# Nanobody substitutions against ribosomal silencing factor RsfS

Target, ribosomal silencing factor RsfS from Eubacteriales: MTANELVKNTVKILDSKKAEELVAIRVKDLTILAEYFIIANGTSNTQVKMLADEVEYQLGEMGIKPHKVEGYQSGNWIVLDYIDVVVHIFLTETREFYSLERLWADGDVLNTETILGEN

Starting nanobody, numbered sequentially along the chain: QVQLVESGGGLAKPGGSLRLSCVATGTISDHYIMGWYRQAPGKDRELVAEISSNGGINYADSVKGRFTISRDDAKNAVYLQMSDLKSEDTAVYYCNILDVRLTRTEFWLKDYWGQGTRVTVSS

The two are predicted to dock like this:
């Protein structure tokens, strides 16, 4: 599965589970950390964990496992590291405090409505 | 390396009060969130209260108006004042620091946890 296909699948999963403020950013030409960041938030630590669980479960059914998972126990900021694609799932207040997407404001923001319409 | 030591747990009656303390040692960044989580038997660890390095505060709905988080920067400590205690507050309470390095070329996220302090609320 290509990085772009992984992004599309992950966006669909997060949208299906009502993740808020869902954004996908292409950063390949800006950093070596990843090719894409996917950013979303939940309104509670329980919802953040559920969103992360669902992504990991559904991608796992496709044979895709994360290289690394950080922050799961607190559910404040969970990172699912798929190497070329890094998924950031935040508690809303934590997203506001760290302002991750401001750091990457010059990245290519993907059109999530287009992604969601493709299937 | 950050180490966290909680204290102040114990037995309380419904309607009573306890004060939890957490002292941190080690080096943390300028951008962190300190907080209290709790875990009852058979349940997931849940957020109780948190305070960010810029002073922003967030409480779980179940404790709003009853619990107060504060910190003492000189002592590198965070406190949870618990009032109007209820049986559903019975849990092990954990101090947590979310410490983050976030630049365009470096990213790491560290959750640091204490060993926990038990709070029991029963008649």
């Amino acid at each position: 599965m290509t990085a772009n296909e992984l992004v599309k699948n992950t966006v669909k999963i997060l949208d299906s589970k009502k993740a808020e403020e869902l954004v996908a950013i292409r950063v390949k030409d800006l950093t070596i950390l990843a090719e894409y960041f996917i950013i979303a938030n939940g309104t509670s630590n329980t919802q953040v964990k559920m969103l992360a669980d669902e992504v990991e479960y559904q991608l796992g059914e496709m044979g895709i496992k994360p290289h690394k998972v950080e922050g799961y126990q607190s559910g404040n900021w969970i990172v699912l590291d798929y190497i070329d694609v890094v998924v950031h799932i935040f508690l809303t207040e934590t997203r506001e405090f760290y302002s991750l997407e401001r750091l990457w404001a010059d990245g290519d923001v993907l059109n999530t409505e287009t992604i969601l319409g493709e299937n | 390396q950050v180490q966290l030591v909680e204290s102040g747990g114990g037995l309380a009656k419904p309607g009573g009060s306890l004060r939890l303390s957490c002292v941190a040692t080690g080096t943390i960044s300028d951008h962190y969130i300190m907080g209290w989580y709790r875990q009852a038997p058979g349940k997931d660890r849940e957020l109780v209260a948190e305070i960010s390095s810029n002073g922003g505060i967030n409480y779980a709905d179940s404790v709003k108006g009853r619990f107060t988080i504060s910190r003492d920067d000189a002592k590198n400590a965070v406190y949870l004042q618990m009032s109007d205690l209820k049986s559903e507050d019975t849990a092990v309470y954990y101090c947590n620091i979310l410490d983050v390095r976030l630049t365009r070329t470096e990213f790491w996220l560290k959750d640091y946890w204490g060993q926990g302090t038990r709070v029991t609320v029963s008649s």

All structures and binding effects described here were computed, and none was measured.

## Trial 1: I33Y/F107L

The binder's I33, in CDR1, lay against target F97 and Y98, while F107, in CDR3, covered target W77, V79 and H88. Predicted affinity was much lower with the pair. The tyrosine added target T94, but the leucine exchanged V79 and H88 for target L33. Hydrogen bonds from binder H31 and D111 also disappeared, suggesting that the altered bulk had shifted the fit.

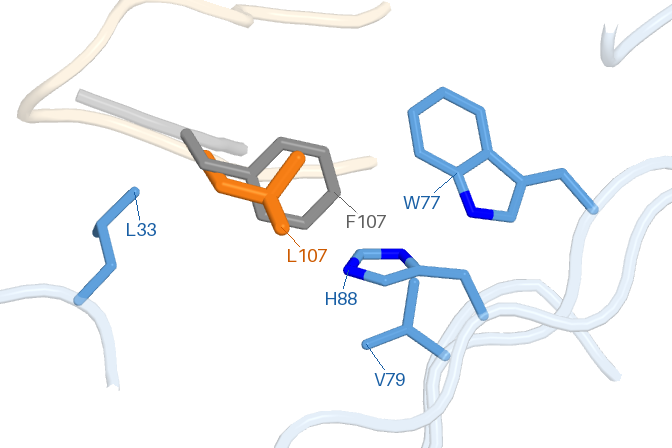
F107L beside target L33, W77, V79 and H88, with the old side chain gray, the new one orange and target residues blue. In every panel, a dashed line is a polar contact in that particular model; only those that persist from model to model count as bonds in the text.

## Trial 2: I33L/F107D/D111E

The same two hydrophobic positions changed along with CDR3's D111, which hydrogen-bonded to target S74. The variant ranked far lower and could not be placed reliably on the target. Putting a carboxylate against the largely nonpolar W77 patch was a plausible cost, though it was not isolated.

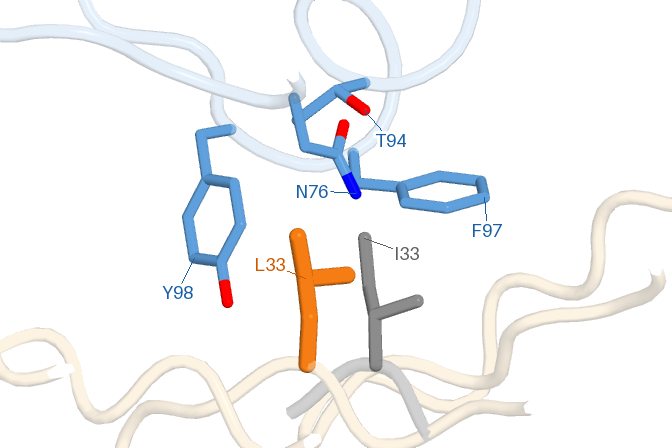
I33L with target N76, T94, F97 and Y98.

## Trial 3: H31N/I33V/S52G

In the parent, binder H31 made a backbone hydrogen bond with target Y98, I33 touched F97 and Y98, and CDR2's S52 touched F97. The predicted effect was strongly negative, leaving no dependable binding geometry. All three side chains became smaller, which may have left the aromatic pair poorly covered.

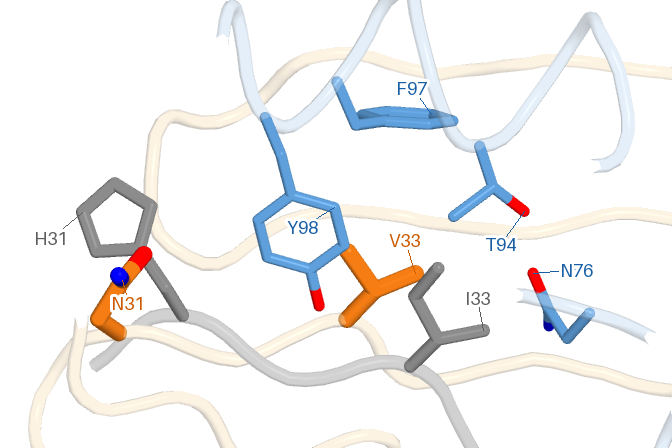
I33V and H31N near target N76, T94, F97 and Y98.

## Trial 4: I33V/N58G/D111L

These substitutions replaced the binder residues facing target F97 and Y98 (I33), E93 (N58) and S74 (D111). Predicted binding was far weaker, and the docking was uncertain. Leucine cannot supply aspartate's side-chain hydrogen bond, and the other changes removed bulk, so any of them could have contributed.

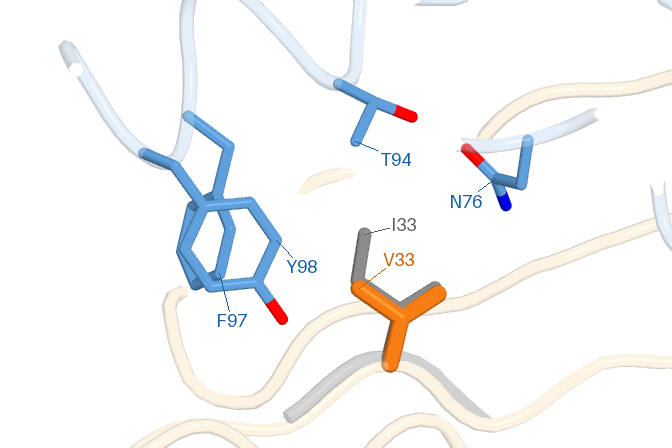
I33V near target N76, T94, F97 and Y98, with the variant laid onto the parent's pose.

## Trial 5: L98Y

The binder's L98, near the start of CDR3, rested against target N76. Tyrosine here was predicted to be severely damaging. No trustworthy complex emerged, perhaps because the larger ring crowded N76, which also hydrogen-bonded to binder Y37 and E50.

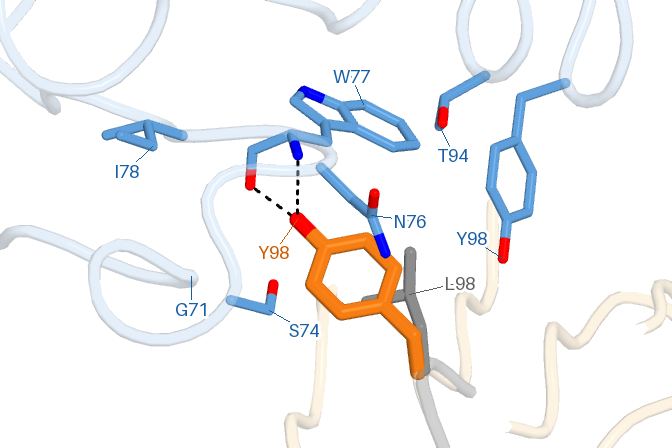
L98Y among target S74, N76, W77, T94 and Y98.

## Trial 6: S52E/R104H

Binder S52 sat against target F97. CDR3's R104 formed a salt bridge with target D106, contacted L103 and W104, and made backbone-mediated hydrogen bonds with T31 and L103. The double substitution ranked far below the parent, with its placement unresolved. Histidine lacks arginine's reach and dependable charge, while glutamate brought bulk and charge beside an aromatic ring. Either could have been costly.

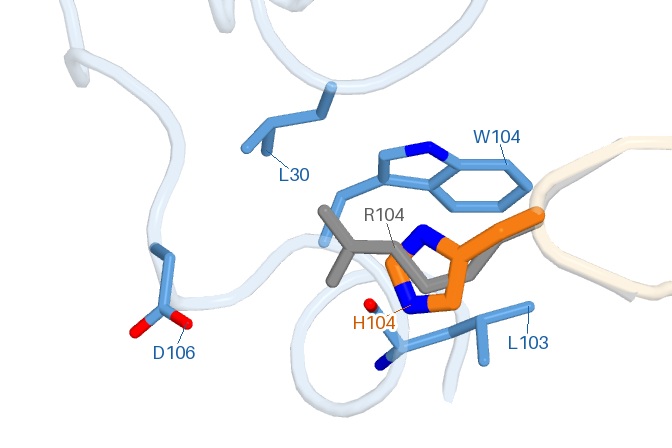
R104H with target L30, L103, W104 and D106.

## Trial 7: Y32R/F107M

CDR1's Y32 only grazed target F97 and Y98, whereas binder F107 lay across the strand residues W77, V79 and H88. Predicted affinity was much lower, and the binding mode was unclear. Both substitutions removed an aromatic ring, and this trial could not separate their effects.

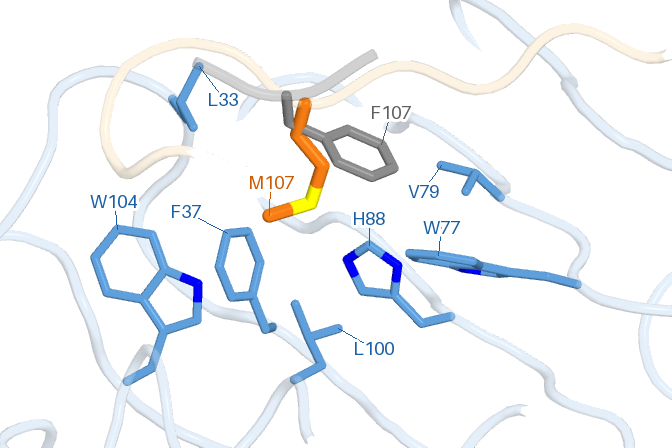
F107M near target L33, W77, V79, H88 and W104.

## Trial 8: Y32R

Binder Y32, at the fringe of target F97 and Y98, was now replaced alone. The predicted effect was again strongly negative, with no reliable placement. Y32R was thus sufficient for a large loss, leaving F107M unjudged. The tyrosine's marginal contacts did not explain this, but it may have supported the shape of CDR1.

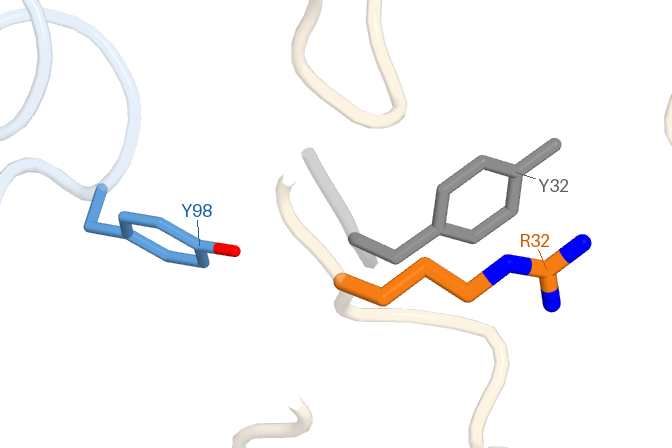
Y32R beside target Y98.

## Trial 9: H31K/N54D/N58T

Binder H31 had its backbone hydrogen bond with target Y98, and CDR2's N54 and N58 touched F97 and E93, respectively. Predicted binding was stronger, and this variant became the parent. K31 kept the bond and also leaned against Y98, D54 stayed on F97, and T58 only brushed E93. Lysine's long aliphatic stem may have suited the ring, although credit belonged to the combination.

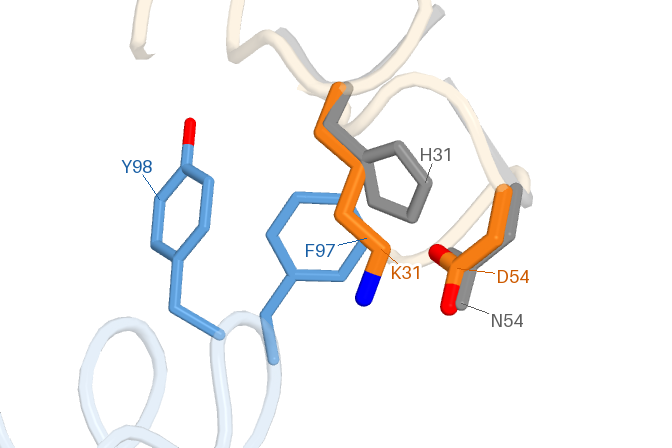
H31K and N54D with target F97 and Y98.

## Trial 10: E50Q

The binder's E50, in CDR2, hydrogen-bonded to target N76. With glutamine, predicted affinity was higher, so the substitution was carried forward. Q50 retained N76 and gained a hydrogen bond to target T94. An amide can donate as well as accept hydrogen bonds, which probably suited these neutral polar partners better than a carboxylate did.

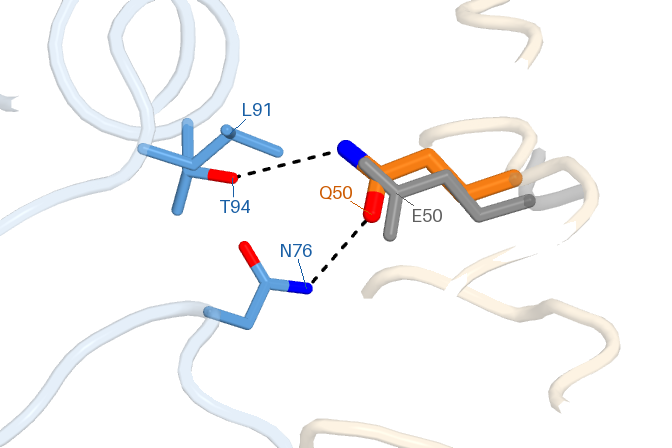
E50Q with target N76, L91 and T94.

## Trial 11: S52V

Binder S52 presented a small side chain to target F97. Valine ranked far lower, and serine stayed. V52 still touched F97, so the contacts offered no explanation. Serine's particular size or its hydroxyl may have mattered, which would also fit the losses in variants carrying glycine or glutamate here.

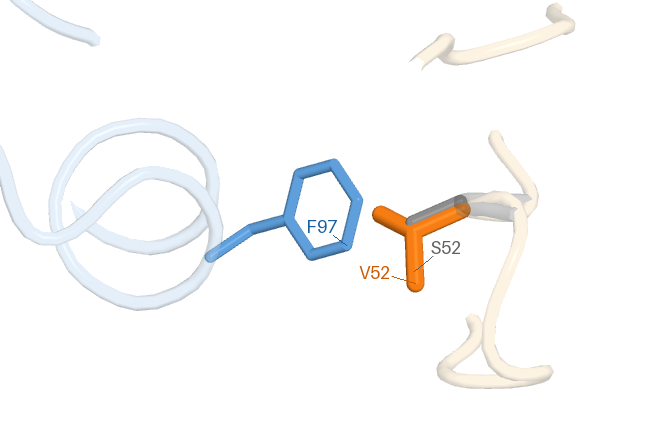
S52V beside target F97.

## Trial 12: L98G

This trial removed the binder side chain that rested on target N76. Predicted binding was much weaker. Binder G98 lost that packing, and new backbone hydrogen bonds, from G98 to target Y98 and from framework R45 to target K49, evidently did not compensate. Together with L98Y, this suggested a space that leucine filled without crowding.

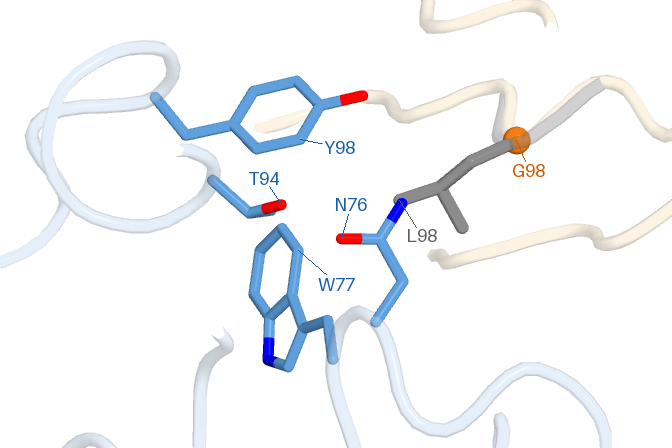
L98G among target N76, W77, T94 and Y98.

## Trial 13: T103L

CDR3's T103 made only glancing contact with target L33, L103 and W104. The substitution was predicted to be highly damaging, and the binder's position became uncertain. Such light contacts did not account for the loss. Threonine may have helped shape the loop between binder L102 and R104, which both engaged the target.

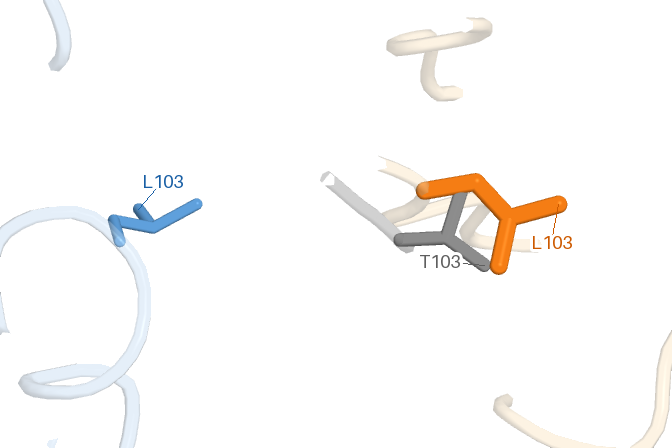
T103L on the binder beside target L103.

## Trial 14: D54N

Binder D54, lying against target F97, was returned to the starting asparagine. The change was predicted to be tolerated, ranking about level with the parent, which kept D54. N54 held the same contact, and framework L47 picked up target N45. Charge here seemed unimportant, suggesting that trial 9's gain came from H31K, N58T or both.

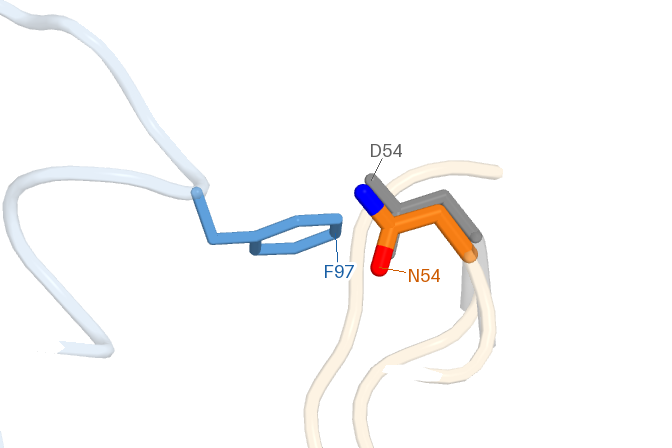
D54N beside target F97.

## Trial 15: K31I/R104L

In this parent, binder K31 touched target F97 and Y98 and kept its backbone bond with Y98, while R104 engaged T31, L103, W104 and D106. Predicted affinity was far lower. Both replacements preserved the packing, and the backbone bond with target T31 survived. However, the hydrogen bonds to target Y98 and L103 and the D106 salt bridge were lost, suggesting that nonpolar contact alone was insufficient at one or both sites.

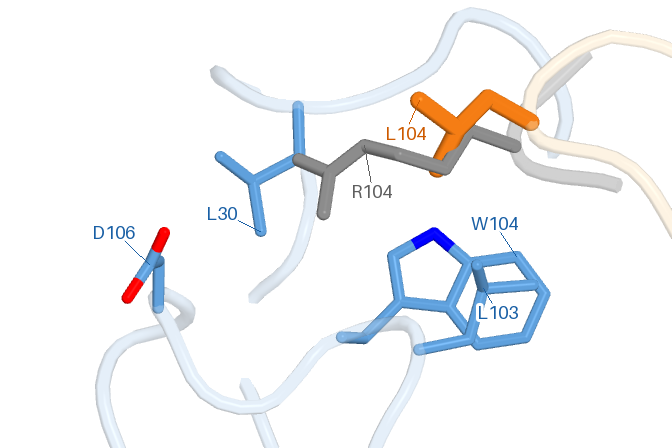
R104L with target L30, L103, W104 and D106.

## Trial 16: R101K/D111E

In CDR3, R101 had no persistent target contact and D111 hydrogen-bonded to target S74. The pair was predicted to be advantageous and was kept. K101 likewise had no lasting partner, and E111 still bonded to S74, so the contacts did not explain the gain. Glutamate's extra length may have eased the bond's geometry, but neither substitution was tested alone.

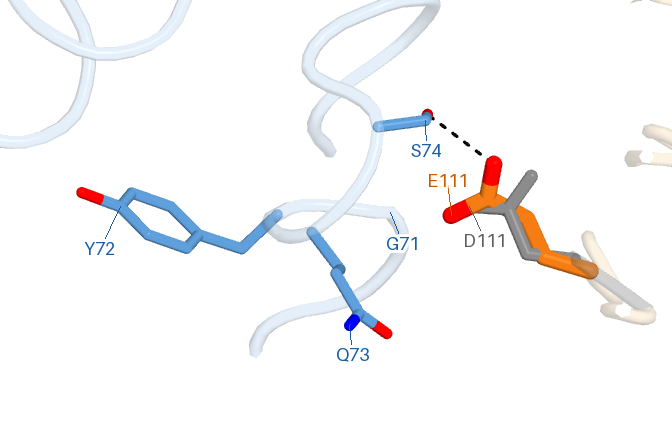
D111E near target G71, Y72, Q73 and S74.

## The final design

The best design came from trial 16 and carried H31K/E50Q/N54D/N58T/R101K/D111E. It ranked far higher than the start in predicted binding, with a confidently modelled interface.

Final sequence: QVQLVESGGGLAKPGGSLRLSCVATGTISDKYIMGWYRQAPGKDRELVAQISSDGGITYADSVKGRFTISRDDAKNAVYLQMSDLKSEDTAVYYCNILDVKLTRTEFWLKEYWGQGTRVTVSS

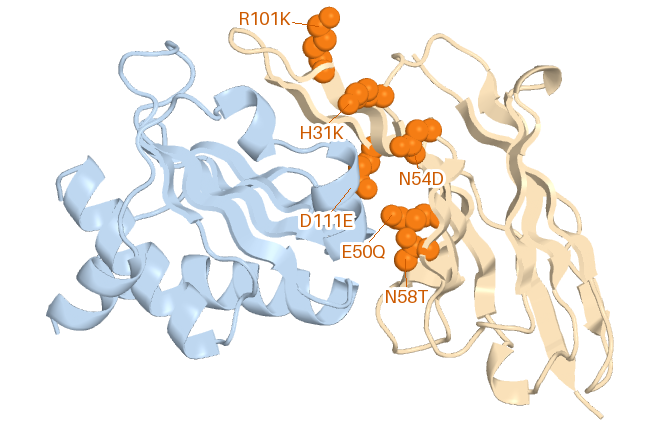
The final complex, with the target pale blue, the binder pale orange and side chains that differ from the start as orange spheres.

## What the predictions favor against RsfS

The predictions favored nonpolar cover for two target patches. Helical F97 and Y98 were met by binder I33, V100, the stem of K31 and a small S52, with aspartate or asparagine at 54. The strand patch of W77, V79 and H88 was met by the F107 ring, with V100 and L109 also on W77. Every variant altering I33 or F107 ranked far lower, though always with other substitutions present.

Polar sites favored matched partners. Target N76 took hydrogen bonds from binder Y37 and a neutral Q50 that also reached T94, with L98 alongside. Target S74 paired with an acidic residue at binder 111, while framework W113 engaged Q73 and S74. At target L103, W104 and D106, the long, positive R104 combined packing with a salt bridge.

The clearest changes to avoid were those damaging on their own in the predictions: L98Y, L98G, S52V, Y32R and T103L. The last two showed that binder residues with little target contact can still matter greatly.